The target is SAP18, a vertebrate subunit of a histone deacetylase complex. The site combines a loop, a stretch of β-sheet and one face of a helix, and the binder is a helical minibinder of 70 residues.

Target sequence: MALESRLAQDTTQREPDKPIDREKTCPLLLRVFTSKTGHHHRTDEFARGSAPTSELQIYTWLDATLKELTSLVKEVNPEARRKGTHFSFAIVYPDPKRPVYRVREIGSTIAGRKGADDIMTLQSQKFQIGDFLDIAITLAGRGPPLPSRMLRPY

Starting binder: MSDRELAKEFERLLEEEAERQDKKLKEGKITREELIEEKQKYFEKLFKEFFPKFKNKKYFLRLLQIKKFR

Predicted starting complex, target first:
Amino acid sequence: MALESRLAQDTTQREPDKPIDREKTCPLLLRVFTSKTGHHHRTDEFARGSAPTSELQIYTWLDATLKELTSLVKEVNPEARRKGTHFSFAIVYPDPKRPVYRVREIGSTIAGRKGADDIMTLQSQKFQIGDFLDIAITLAGRGPPLPSRMLRPY
Amino acid sequence: MSDRELAKEFERLLEEEAERQDKKLKEGKITREELIEEKQKYFEKLFKEFFPKFKNKKYFLRLLQIKKFR
């Protein structure tokens, strides 16, 4: 009971993000790596000029939200469009002291559901030039088999 | 030119250059890091050339969604 007055006081400080005028700013080419195992790639998969073989290249701005990025990934991965599909986002960045990369998870989204991280931006998570984005996808459960002309290879 | 015709030309030029760049990588003439730098430079060149020509700037900005998995 004694701390109820303190619960109303949220001292969370937000670093102000510089607004991006997309009409005046050339988009950045993002290197995005996806995994359908539900696990992020290991740090040793990013060693010195090496990267996972599956790479998605996205032209976007640093104020892109995780929801916006989820929509882009679903555009090229039809099987990930199923409601309930989970998308875990991580920034892959160089270790300041060693010639290796590190993987830092930042948030997640779920297809067809609103989530707290939907509005999170890359710049709010201190994404920097030279970083990569790694997305671990956990596919929703399996539906019945579909006729062959509607298979995922389209 | 209409915005739709400009969009088709922008996409054609990007696809055409992407084919040349991917061929260089496949032939070992550039590294993957060099490929990414070349893609960024070419994209910036086309962005500067085409963006002022669009009547609907928001339509053009939507075109900048990813076109192909690479």

The binder's second helix lies along the target's loop (R22 to P27) and sheet, while its third reaches toward target W61 and L72. Every structure and binding outcome here is computed, not measured. Each trial mutates the template, meaning the best design so far.

Let's talk about F43W. Binder F43, in the second helix, rests against target C26, P27 and Y59. The mutation is predicted to hurt binding. No reliable pose emerges, perhaps because the larger indole does not fit this space.

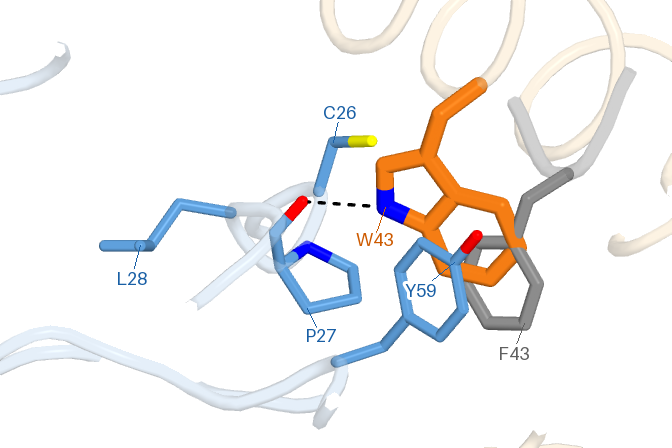
F43W beside target C26, P27, L28 and Y59, with the old side chain gray, the new one orange and target residues blue. Here and below, any dashes link polar atoms that lie close in one sampled model; some don't hold up in repeat predictions, and the text doesn't count them.

I66K replaces a third-helix isoleucine that contacts target I58. Versus the template, it is predicted to bind equally well. The lysine only grazes target E75, so the I58 contact seems dispensable.

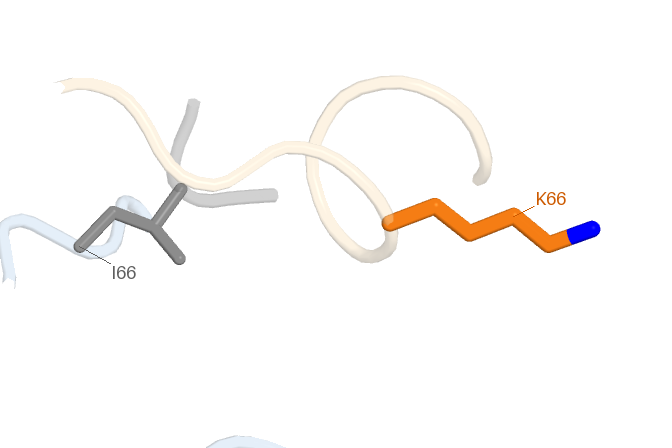
I66K, with the old binder laid onto the new pose and no target residue near enough to draw.

Binder E44, in the second helix, leans on target C26. With E44R introduced, predicted affinity holds steady. Arginine keeps that contact, suggesting that charge matters little here.

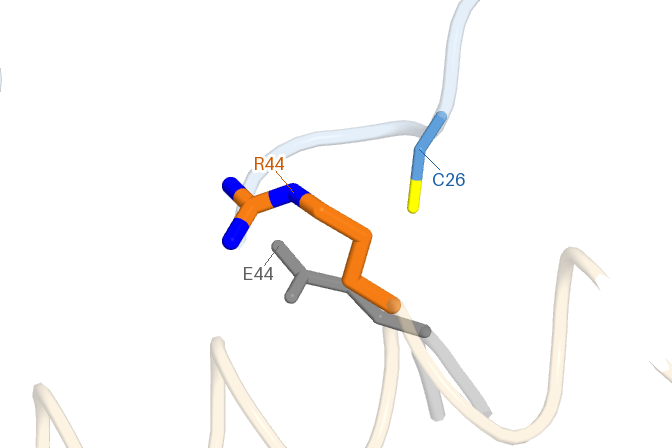
E44R beside target C26.

F69N alters the binder's tail, where phenylalanine brushes target E55. The variant is predicted to be on par with the template. Asparagine skims target E55 and Q57, exchanging one marginal contact for others.

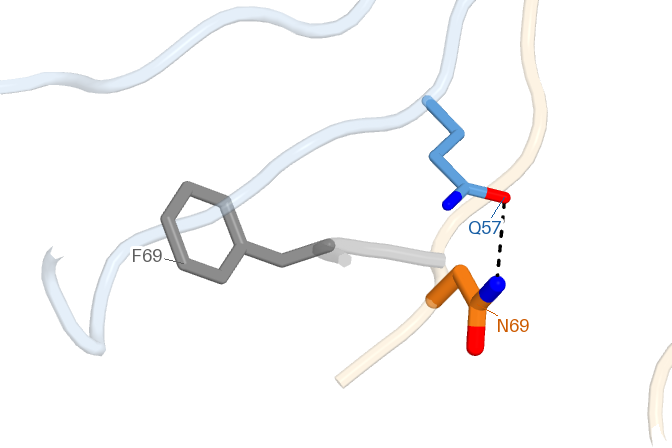
F69N near target Q57, with the old binder laid onto the new pose.

Binder Q40, in the second helix, hydrogen-bonds to the backbone of target P27 and L29. With Q40Y, predicted binding comes out about equal. Tyrosine instead lies against target L28 and I129, and this packing may offset the lost bonds.

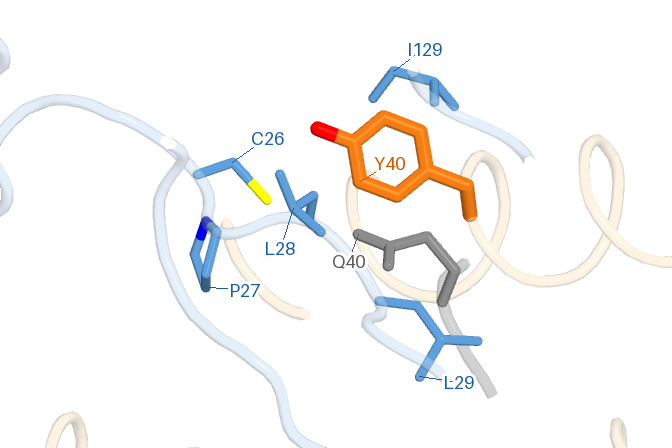
Q40Y among target C26, P27, L28, L29 and I129.

Next is I66F, again at the isoleucine touching target I58. It leaves predicted binding unchanged. The ring settles on target L72, apparently trading one hydrophobic contact for another.

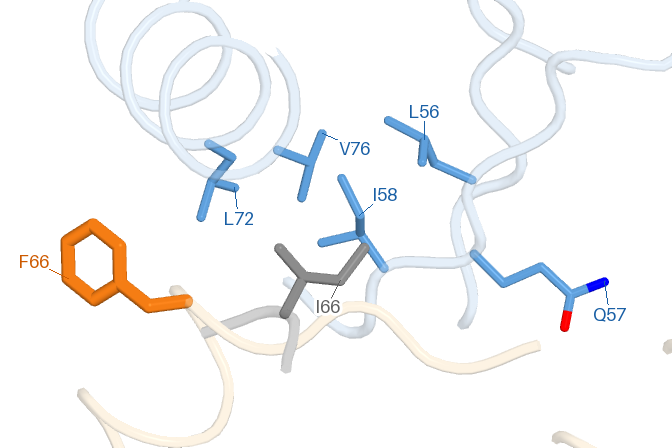
I66F with target L56, Q57, I58, L72 and V76.

K39R changes a second-helix lysine lying against target L29 and Q57. Versus the template, it is predicted to bind better, and it is carried forward. Arginine keeps the L29 contact and hydrogen-bonds to Q57, while binder R32 gains packing against target R31. The guanidinium group, with its longer reach and extra donors, probably explains the gain.

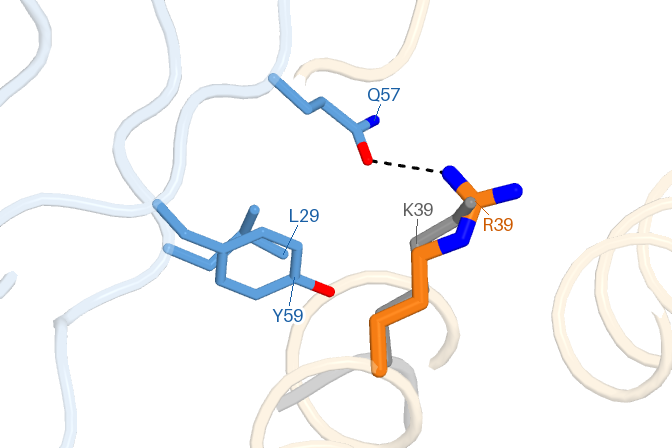
K39R beside target L29, Q57 and Y59.

Binder F43 still covers target C26, P27 and Y59. With F43E introduced, predicted affinity falls sharply. The binder finds no dependable placement, plausibly because a carboxylate is costly to bury against this largely nonpolar patch.

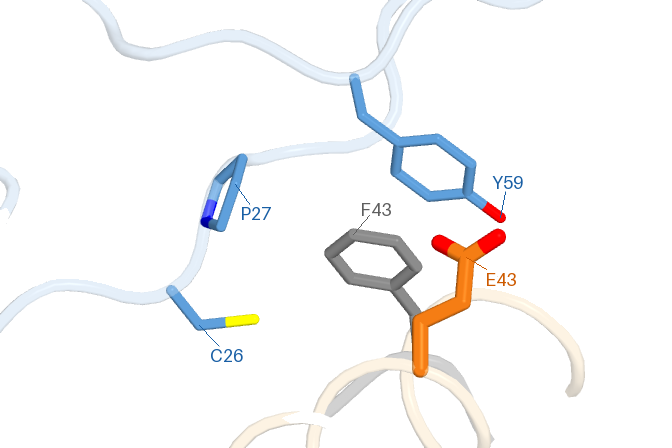
F43E near target C26, P27 and Y59, with the variant laid onto the earlier design's pose.

F43W returns, replacing the same ring on the template that now carries R39. The variant is predicted to be a looser binder. Its pose is again uncertain, which suggests that this spot selects for size as well as hydrophobicity.

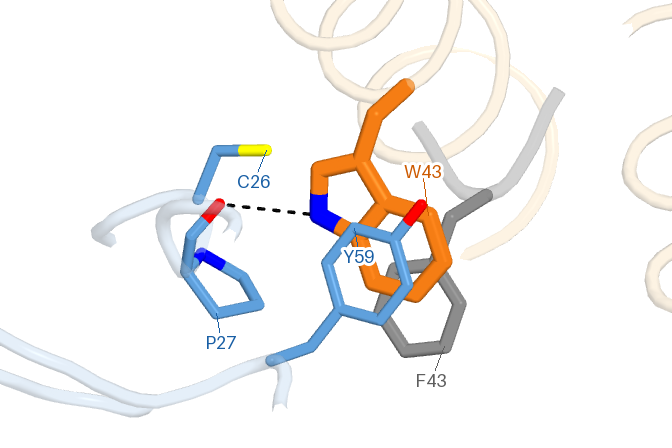
F43W beside target C26, P27 and Y59.

Binder R32, early in the second helix, forms a salt bridge with target E55 but also presses against the like-charged target R31. With R32V, modelled binding comes out about equal. Valine just brushes R31, and binder Q65 loses a hydrogen bond to target E68. Removing an attraction and a repulsion together may roughly cancel.

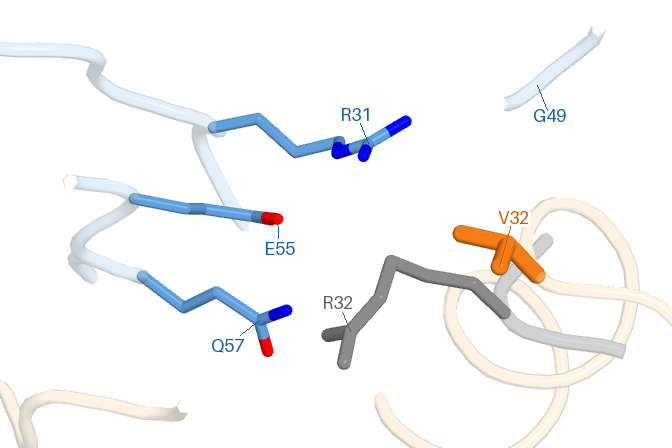
R32V with target R31, G49, E55 and Q57.

Consider E44D, which shortens the glutamate resting on target C26. It is predicted to hurt binding. Aspartate still touches C26, so the contacts offer no explanation. Its lower helix propensity is a possible cause, since glutamate and arginine both suit helices.

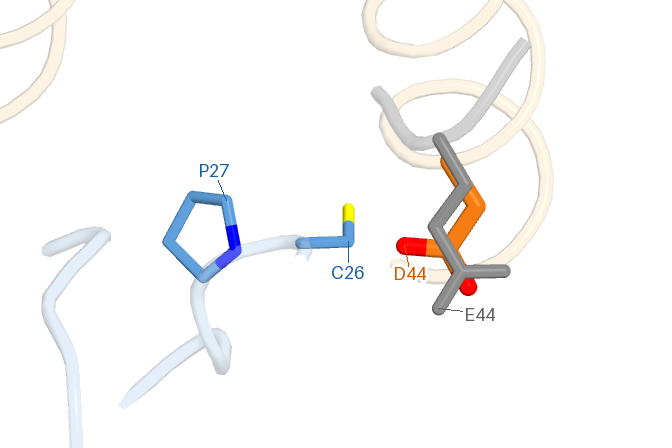
E44D beside target C26 and P27.

K68D reverses the charge of a lysine in the binder's tail that lightly touches target Q57. Versus the template, it is predicted to bind worse. Aspartate grazes target E55, and binder Q65 loses its bond to target E68. R32V lost that bond without penalty, so placing an acid near the target's acids is the likelier problem.

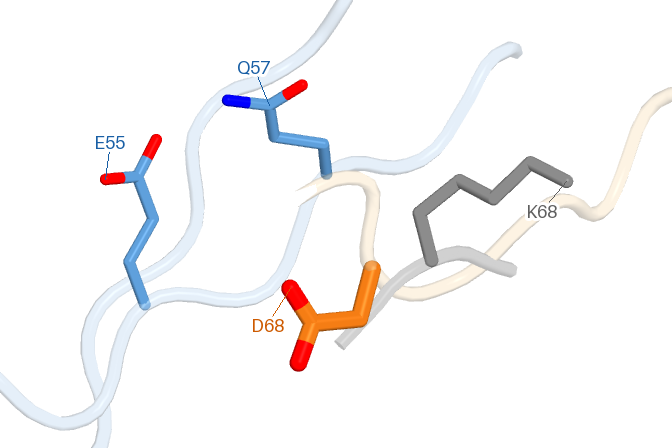
K68D near target E55 and Q57.

Binder R39 lies on target L29 and hydrogen-bonds to target Q57. With R39N introduced, predicted affinity falls. No trustworthy pose results, but asparagine is probably too short to serve both partners.

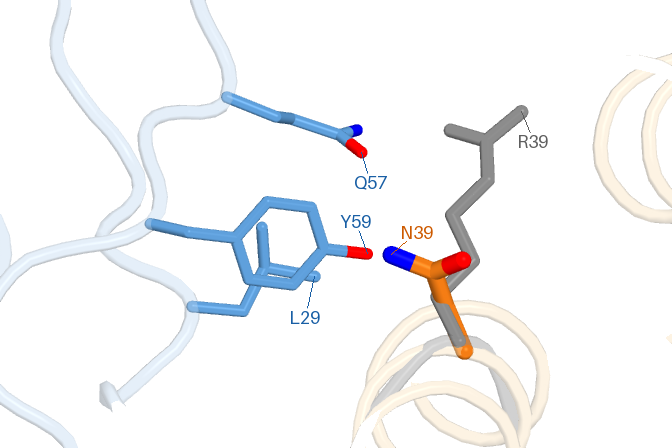
R39N near target L29, Q57 and Y59, with the variant laid onto the earlier design's pose.

Q40R replaces the glutamine that bonds to the backbone of target P27 and L29 and now also contacts target L28. The variant is predicted to bind more loosely. Arginine touches only target I129, and binder Q65 comes away from target W61. Unlike tyrosine, it seems to offer too little packing to repay the lost bonds.

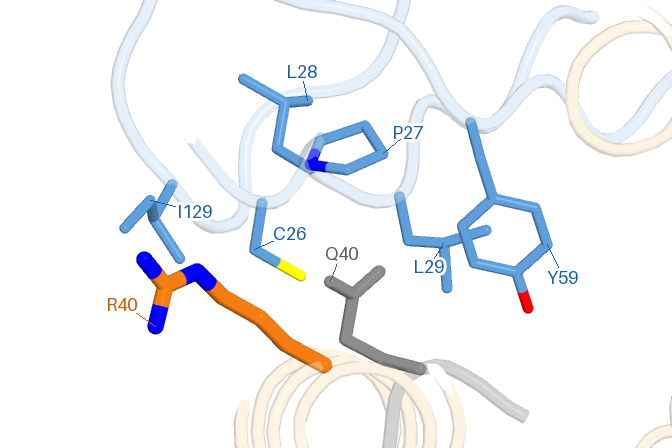
Q40R among target C26, P27, L28, L29, Y59 and I129.

R32Q revisits the arginine between target R31 and E55. With it, predicted binding comes out about equal. Glutamine makes only a glancing contact with R31 and, like valine, suggests that the salt bridge brings little net benefit.

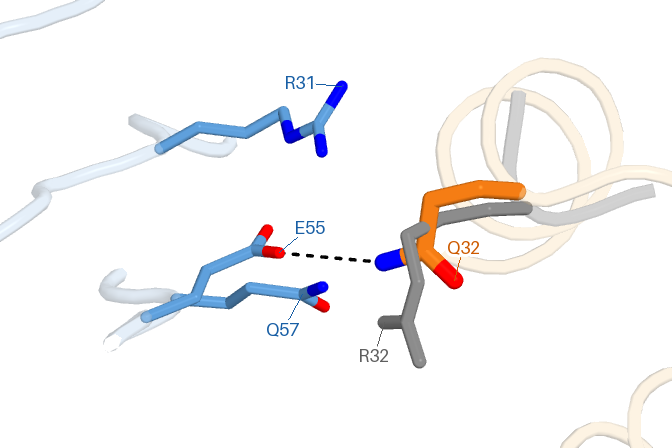
R32Q with target R31, E55 and Q57.

Now take F47Y, at a second-helix ring that sits on target T25, C26 and P27. It is predicted to help binding and joins the template. Tyrosine packs against C26 and P27 with no new hydrogen bond at this stage, so the contacts leave the gain unexplained. A hydroxyl may simply suit the loop's exposed backbone.

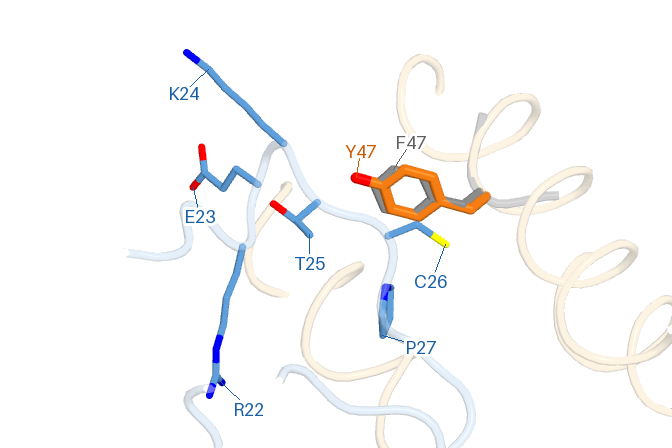
F47Y along the target loop from R22 to P27.

L35T changes a second-helix leucine that only skims target Q57. Versus the template, it is predicted to bind far worse. Threonine has no persistent target contact, and binder R39 loses its bond to Q57. Binder K68, which in this template packs on target V76 and forms a salt bridge with target E75, loses both. Leucine may support the binder's own fold, which a β-branched residue less suited to helices could disturb.

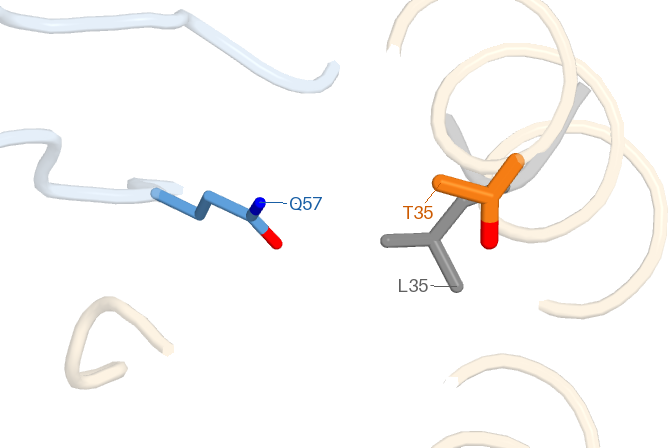
L35T near target Q57.

Binder I66 now merely brushes target E75. With I66Q introduced, predicted affinity rises sharply, and the mutation is kept. Glutamine touches E75 just as lightly, but binder Y47 gains packing and a backbone hydrogen bond with target T25, and binder Q65 gains contact with target T60. The benefit looks indirect, perhaps a better seating of the binder. Lysine and phenylalanine were neutral here on an earlier template, so polarity alone is not an established cause.

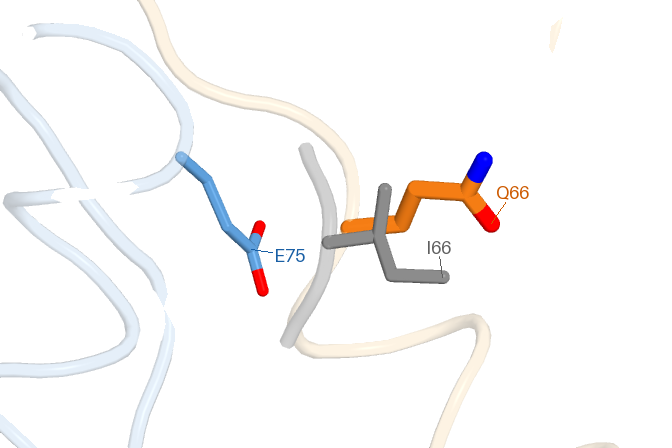
I66Q near target E75.

The best design carries K39R/F47Y/I66Q. It is predicted to bind far better than the start, with a confidently modelled interface.

Final binder: MSDRELAKEFERLLEEEAERQDKKLKEGKITREELIEERQKYFEKLYKEFFPKFKNKKYFLRLLQQKKFR

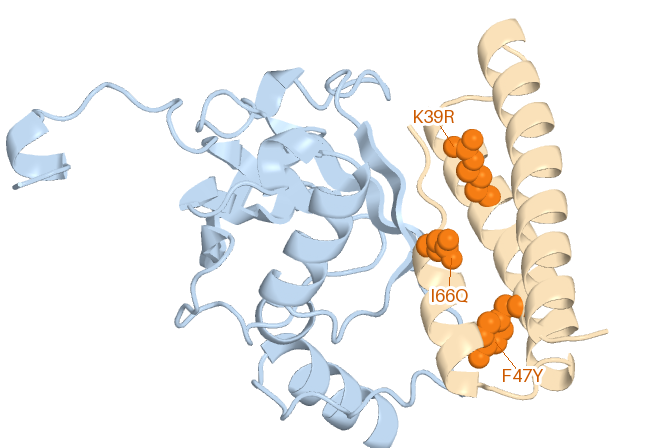
The final complex, with the target pale blue, the binder pale orange and the side chains that differ from the start as orange spheres.

The predictions favor a binder whose second helix anchors on the target's loop and sheet. Binder position 43 wants phenylalanine over target C26, P27 and Y59, rather than a bulkier ring or an acid. Position 39 prefers arginine, spanning target L29 and Q57. Position 47 prefers tyrosine, which in the final model bonds to the backbone of target E23 and T25. Position 40 takes glutamine for backbone bonds or tyrosine for packing.

Further along, the predictions favor glutamine at binder position 66 and lysine over aspartate at 68, where it finally pairs with target E75. Binder L61, L64 and Q65 cover target W61, I36 lies on the sheet, and F69 ends up bonded backbone to backbone with target Q57. The first four were never mutated, and F69 only before that bond appeared, so their needs remain open.

Binder position 32 is tolerant, and 44 accepts either charge on a long side chain. The predictions disfavor asparagine at 39, arginine at 40, aspartate at 44 and especially threonine at 35, where a leucine that hardly meets the target appears to hold other contacts in place.